The target was a DUF433 domain-containing protein from the PVC group of bacteria, possibly a single domain of it. The binder was a nanobody of 124 residues.

Target sequence: MATTAYRYLVRLPGVCQERTIVEGTRIGVHDVVGLIVNGATLEDVLRSFPDLSRAQVYECLAYYEDHRTEIDALVADQMAGPSA

Starting nanobody: QVQLQESGGGLEQAGDSLRLSCAASGLSSSGNQAGWFRQAPGKEREFVAYISLKVGSTYYTNSVKGRFTISRDNAKNTVYLQMNSLKPEDTAVYYCARRQIILSPGGVEYYVYWGQGTQVTVSS

A model of the two together, with the target as the first chain:
Amino acid sequence: MATTAYRYLVRLPGVCQERTIVEGTRIGVHDVVGLIVNGATLEDVLRSFPDLSRAQVYECLAYYEDHRTEIDALVADQMAGPSA
Amino acid sequence: QVQLQESGGGLEQAGDSLRLSCAASGLSSSGNQAGWFRQAPGKEREFVAYISLKVGSTYYTNSVKGRFTISRDNAKNTVYLQMNSLKPEDTAVYYCARRQIILSPGGVEYYVYWGQGTQVTVSS
């Protein structure tokens, strides 16, 4: 069972290496944050991830502010190249 | 056409400093990620440092924290790795990388570009 203190965010056993994701999707907080910190606008994110609501994206950003070390590390790992 | 040119590698003694440079052409400095990776003989390539070129956020692997500093000069479209307090275990070929992010309706595409590498050798 996965829980967080956040309305839209969960950690699920065996899913996305138990990273924090938006419930009902496979989109991680680090996927959203990675776009924003590299120059995407909020509207760009919503267009590229049409399954996300504005509220869900804002909660990803709020999570980031409280978990910067965790999320920064995950964004940096994406530099290693395509995940399989 | 994207090209990355690394420079600054060489032979150093333990405790010395060295600065690597990576100049890019054919790729905007804003909106991209940049990083340094290294590969020692007989080992897999490992992450060293990352910088967001727009925001300036940085992250480092634990073994280089406090010793290495990644930085950027967007006007020159160049990324640097300042390596202080070098250790023999830092011996490796150092590769710079740029990750371009392309956004589209319903999708995100990533392209990664690599330099050819520059050798850093640290003797005791």

The site was mostly helical. One part ran from the target's Gly34 through a short loop at Gly39 and Ala40 to Ser48, and the other from Tyr64 to Ala80. Residues are numbered sequentially along each chain, without an antibody numbering scheme. All structures and binding effects described here were computed, not measured. Each round mutated the parent sequence, meaning the best design up to that point.

## Round 1: A34S

Computationally, the binder carrying A34S bound comparably to the parent sequence, which was kept. In CDR1, alanine and serine alike only grazed the target's Met79, so the added hydroxyl apparently had little to offer.

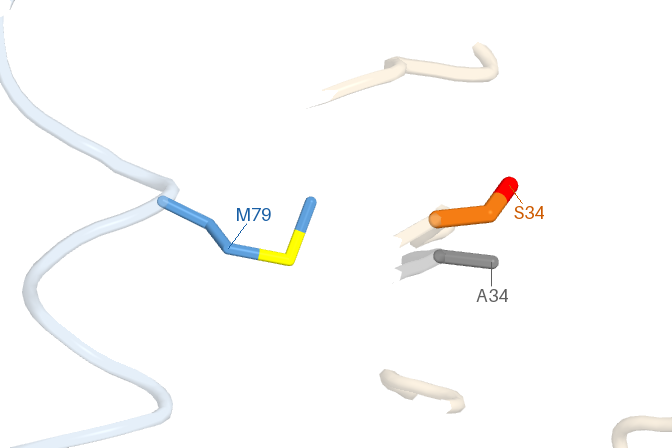
A34S near the target's Met79, with the old side chain in gray, the new one in orange and target residues in blue. The close-ups each come from a single predicted structure, whose polar contacts are dashed; some don't hold up in repeat predictions, and the text doesn't count them.

## Round 2: Q33L, S52T, L53Q and Y59F

For Q33L, S52T, L53Q and Y59F together, the predicted consequence was a loss in binding, and they were dropped. In the parent sequence, Gln33 lay against the target's Asn38 and Met79, Ser52 hydrogen-bonded to its Val37 backbone, and Tyr59 rested on its Ala73 and Ala76. Leu53 had no stable contact. The variant could not be placed reliably, and no single mutation could be blamed.

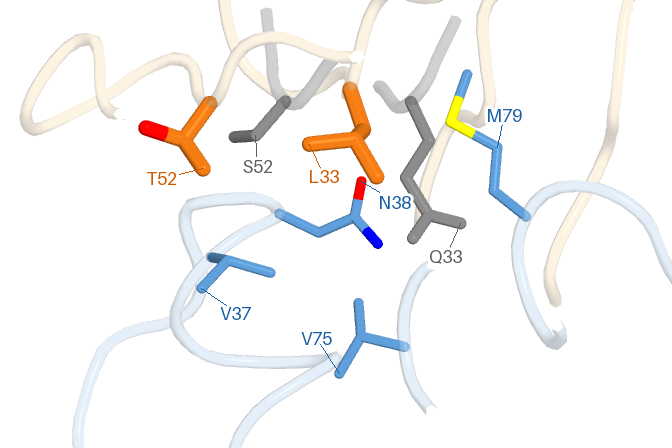
Q33L and S52T with the target's Val37, Asn38, Val75 and Met79.

## Round 3: V112T

The binder bearing V112T outperformed the parent sequence in predicted binding and replaced it. Val112, in CDR3, had made no lasting contact, whereas threonine hydrogen-bonded to the backbone of the target's Met79. Threonine has nearly valine's shape, so it probably gained this bond without needing extra room.

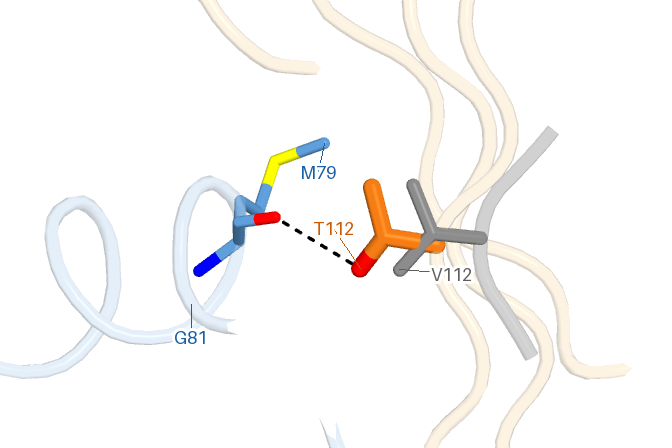
V112T beside the target's Met79 and Gly81.

## Round 4: G31N, K54R, L103R and Y110L

Swapping in G31N, K54R, L103R and Y110L gave a stronger predicted binder, and all four were carried forward. Asn31 formed a backbone-to-backbone hydrogen bond with the target's Gly39, while position 54 moved from that glycine to Val37. Leu103 had packed against the target's Leu35 and Asp44; arginine instead made a salt bridge with Asp44, despite the like charge of Arg47 nearby. Leu110 settled on the target's Leu35 and Asn38, where tyrosine had made only glancing contacts.

The pose also shifted, loosening the hold of the binder's Ser104 and Pro105 on the target. The credit therefore belonged to the set as a whole.

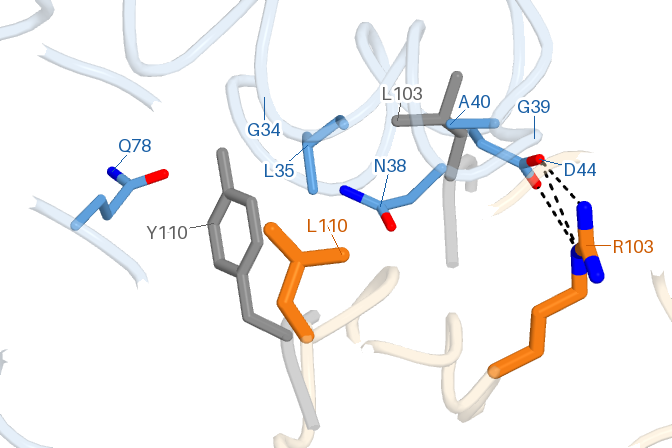
L103R and Y110L near the target's Leu35, Asn38, Asp44 and Gln78, with the old binder laid onto the new pose.

## Round 5: I101L

The I101L variant's predicted engagement with the target remained steady, and Ile101 stayed. In CDR3, isoleucine had touched the target's Asn38 and Ala40, while leucine kept only Ala40. The position seemed to tolerate either branching pattern.

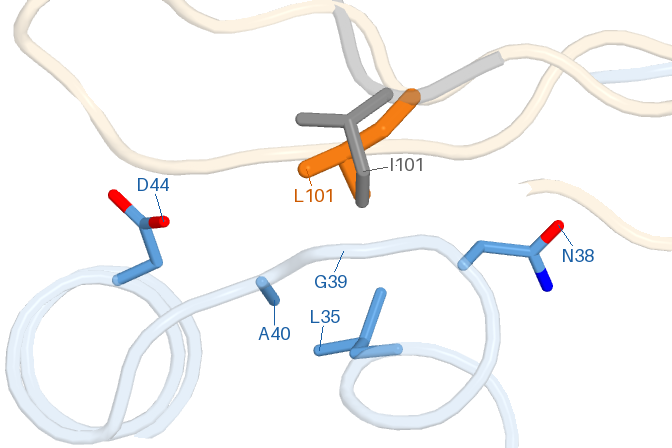
I101L among the target's Leu35, Asn38, Gly39, Ala40 and Asp44.

## Round 6: S57Y

Where S57Y was made, modelled affinity was preserved, and the parent sequence stood. Ser57, in CDR2, had hydrogen-bonded to the target's Tyr64 and Asp72. Tyrosine instead lay against Tyr64, Glu65 and Arg68 and bonded to Glu65, while the binder's Tyr50 picked up Asp72. The gains and losses apparently balanced.

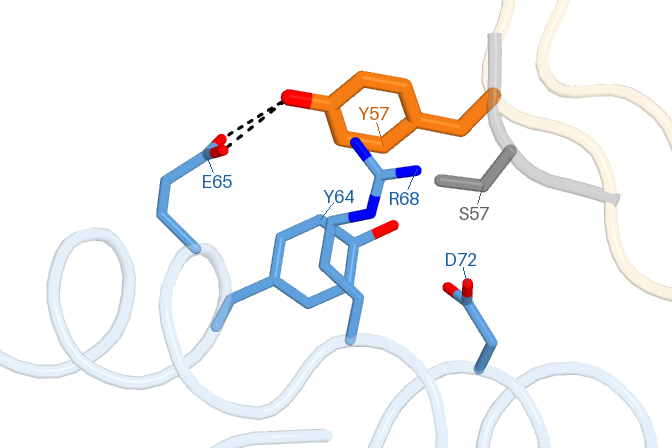
S57Y with the target's Tyr64, Glu65, Arg68 and Asp72.

## Round 7: R99F

Computationally, the binder carrying R99F bound far less favorably than the parent sequence and was discarded. Arg99, in CDR3, had packed against the target's Gln78 and Met79 and hydrogen-bonded to the Gln78 backbone. Phenylalanine retained only Met79, and the binder's Gln33 lost its hydrogen bonds to the target's Asn38. A rigid ring may have fitted poorly where a flexible chain had lain.

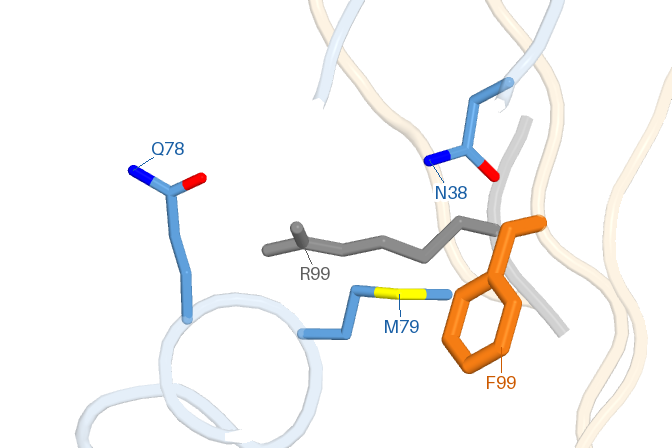
R99F with the target's Asn38, Gln78 and Met79.

## Round 8: T112W

For T112W, the predicted consequence was a large loss in binding, so threonine was retained. In this parent sequence, Thr112 only brushed the target's Met79, and with tryptophan no dependable pose emerged. The bulky indole may not have fitted, though the contacts could not confirm that.

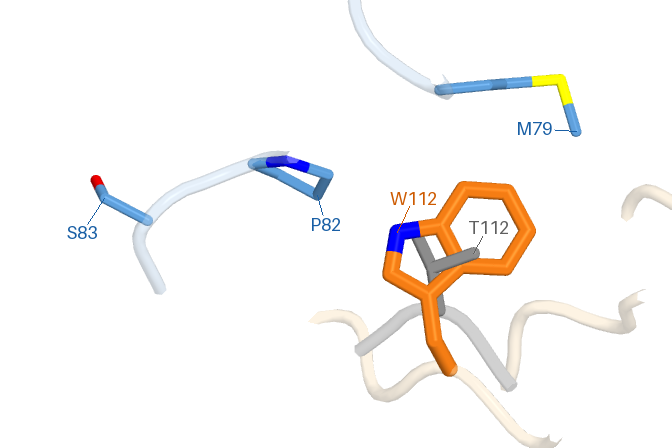
T112W near the target's Met79, Pro82 and Ser83.

## Round 9: G35K, S52A, S104G and V108T

The binder bearing G35K, S52A, S104G and V108T fell far short of the parent sequence in predicted binding and was set aside. Its position on the target was uncertain. The binder's Gly35, Ser52 and Ser104 had made only marginal contacts, but Val108 had packed against the target's Leu35 and Asp44. A polar threonine against Leu35, or a long, charged lysine near Met79, could have been costly, but neither was tested alone.

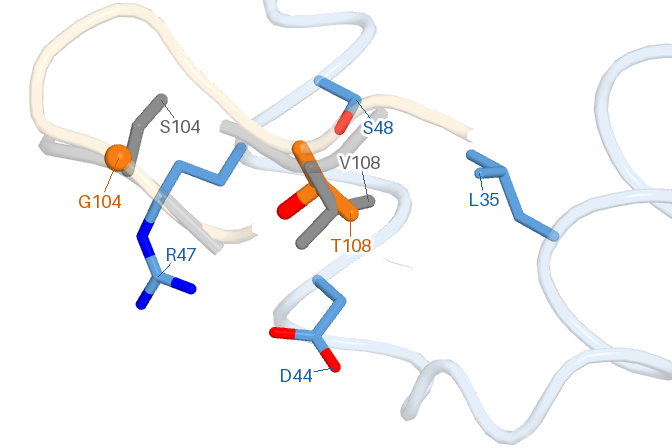
V108T and S104G with the target's Leu35, Asp44, Arg47 and Ser48.

## Round 10: A34P

Swapping in A34P left a weaker predicted binder, which was not kept. Proline lost alanine's faint contact with the target's Met79, hardly enough to explain the result. Since serine had been tolerated, proline's constrained backbone and missing amide hydrogen were likelier causes.

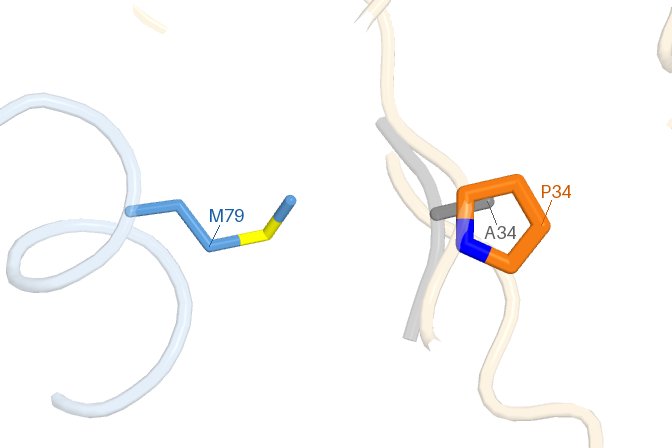
A34P near the target's Met79.

## Round 11: Q33Y

The Q33Y variant's predicted engagement with the target faded sharply, and glutamine stayed. Gln33 had hydrogen-bonded to the target's Asn38 through both its backbone and its side chain. Tyrosine packed against the target's Val37, Val75 and Met79 but lost those bonds, and the binder's Tyr50 lost touch with Val75. The ring's packing apparently could not replace the polar anchor.

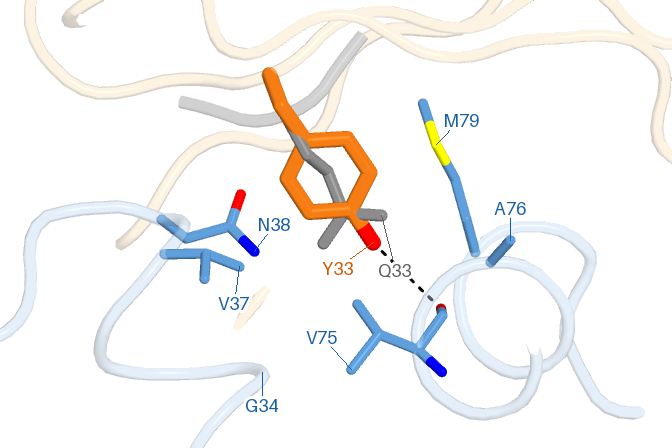
Q33Y among the target's Val37, Asn38, Val75 and Met79.

## Round 12: Q33T

Where Q33T was made, modelled affinity climbed, and the variant became the parent sequence. Threonine preserved the hydrogen bonding to the target's Asn38 and traded contact with Met79 for Val37, which the binder's Arg54 no longer touched. Set beside tyrosine, this suggested that position 33 suited a compact residue able to keep hold of Asn38.

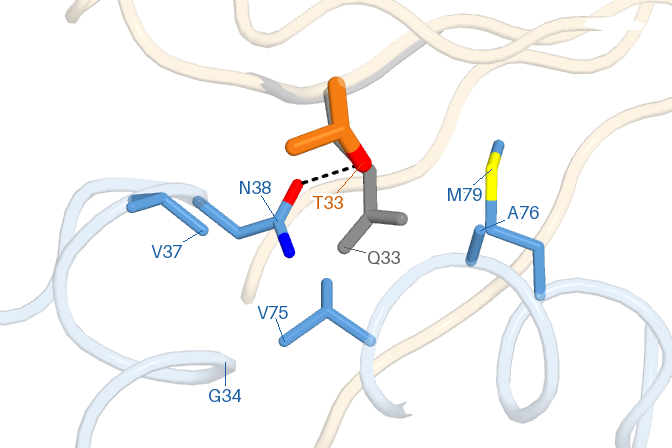
Q33T among the target's Val37, Asn38, Val75 and Met79.

## Round 13: Y111F

Computationally, the binder carrying Y111F bound about as well as the parent sequence, which remained in place. Neither ring at this CDR3 position made persistent contact with the target, so the hydroxyl seemed dispensable.

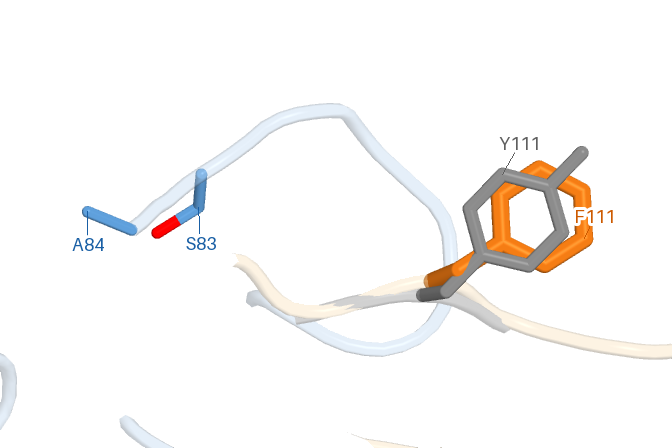
Y111F with the target's Ser83 and Ala84.

## Round 14: A97M

For A97M, the predicted consequence was a loss in binding, and alanine was kept. At the base of CDR3, methionine pressed against the target's Met79, which alanine had only skimmed. Although some contacts appeared elsewhere, the binder's Asn31 lost its hydrogen bond to the target's Gly39, and Ser57 lost those to Tyr64 and Asp72. The extra bulk may have nudged the whole interface out of register.

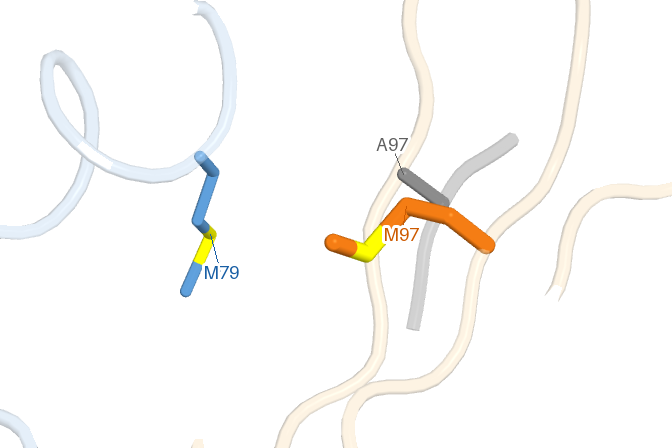
A97M beside the target's Met79.

## Round 15: R99M

The binder bearing R99M outperformed the parent sequence in predicted binding and took its place. Methionine gave up arginine's hydrogen bond to the target's Gln78 backbone but packed against Asn38, Gln78 and Met79. The binder's Ala97 also gained contact with Met79, and its Leu110 with Gln78. Phenylalanine had lost the same bond, so its poor showing probably reflected shape: a flexible, unbranched chain seemed to fit where a ring did not.

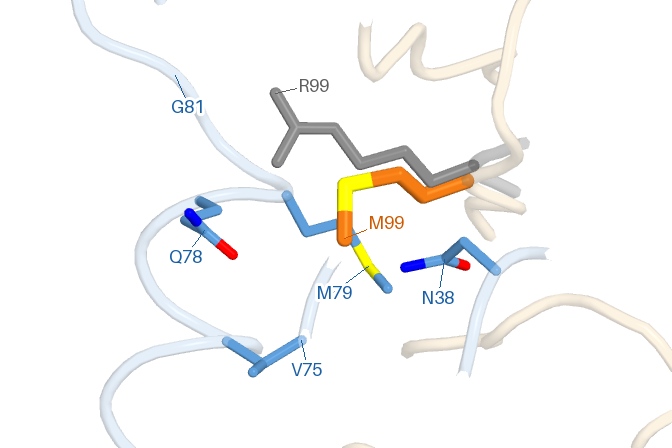
R99M among the target's Asn38, Val75, Gln78 and Met79.

## Round 16: T33S, G35F, A97G and L110F

Swapping in T33S, G35F, A97G and L110F left a much weaker predicted binder, with no trustworthy pose, and the set was dropped. Thr33 had held the target's Val37 and Asn38, Ala97 had touched its Met79, and Leu110 had lain across its Leu35, Asn38 and Gln78. The mutations trimmed the first two and put rings at position 110 and at the binder's Gly35, near Met79. Lost packing and crowding were both plausible, but could not be separated.

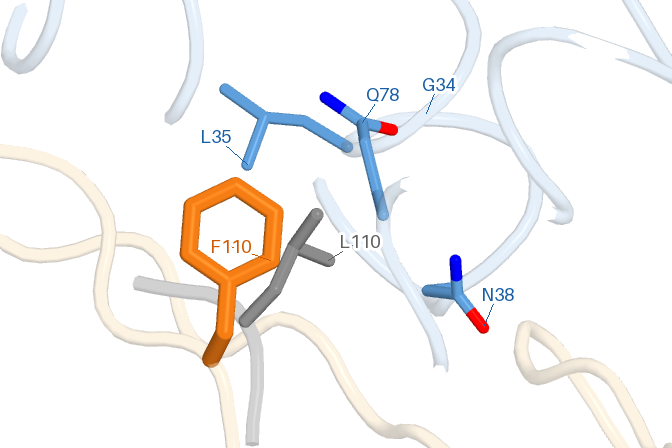
L110F near the target's Leu35, Asn38 and Gln78, with the variant laid onto the earlier design's pose.

## Round 17: G35L, I101V, P105N and L110R

With G35L, I101V, P105N and L110R, predicted engagement with the target faded markedly, and the parent sequence was retained. Val101 kept isoleucine's contacts and Asn105 merely grazed the target's Arg47, while Arg110 lost leucine's contact with the target's Asn38. The leucine replacing the binder's Gly35 packed against the target's Met79, as the binder's Phe37 and Ala97 lost contact with it. Crowding around Met79 was one possible cause, and a charge in the largely nonpolar setting of position 110 was another.

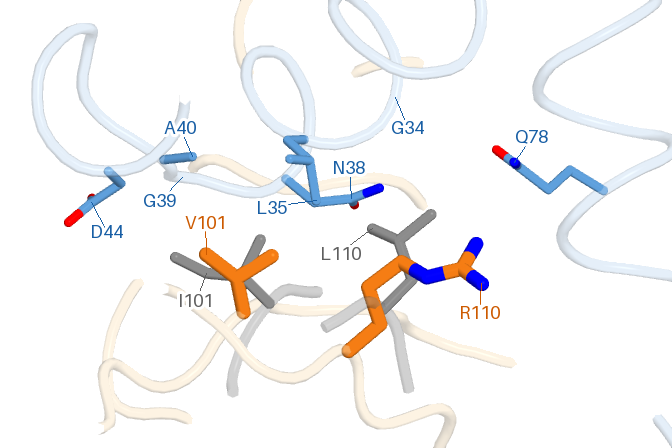
I101V and L110R with the target's Leu35, Asn38, Ala40, Asp44 and Gln78.

## What the predictions favored

The best design came from round 15 and carried G31N, Q33T, K54R, R99M, L103R, Y110L and V112T. It was predicted to bind far better than the starting nanobody, with a confidently modelled interface.

Best design: QVQLQESGGGLEQAGDSLRLSCAASGLSSSNNTAGWFRQAPGKEREFVAYISLRVGSTYYTNSVKGRFTISRDNAKNTVYLQMNSLKPEDTAVYYCARMQIIRSPGGVELYTYWGQGTQVTVSS

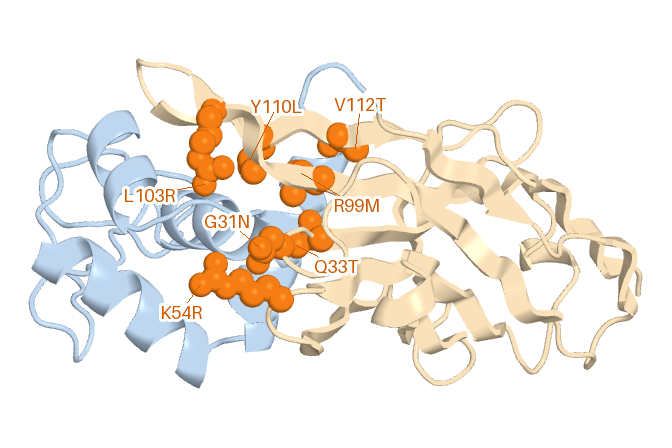
The whole final complex, with the target in pale blue, the binder in pale orange and side chains that differ from the start as orange spheres.

The target's Asn38 and Met79 were central to the interface. Around them, the predictions favored a compact hydrogen-bonding threonine at binder position 33, a flexible methionine at 99, and a small hydroxyl-bearing residue at 112 that could reach the Met79 backbone. The binder's Phe37, Phe47 and Tyr50 covered the helix bearing Ala76 and Met79. Aliphatic residues at 101, 108 and 110 covered the target's Leu35, and Arg103 paired with its Asp44, although the contributions of 103, 108 and 110 were never isolated.

Binder positions 57 and 111 tolerated the changes tried. The predictions disfavored aromatic rings at 33, 99 and 112, proline at 34 and added bulk at 97. Every variant replacing the binder's Gly35 also did much worse, though always alongside other mutations. Overall, they favored keeping the hydrogen bonds to the target's Asn38 and enclosing its Met79 without crowding it.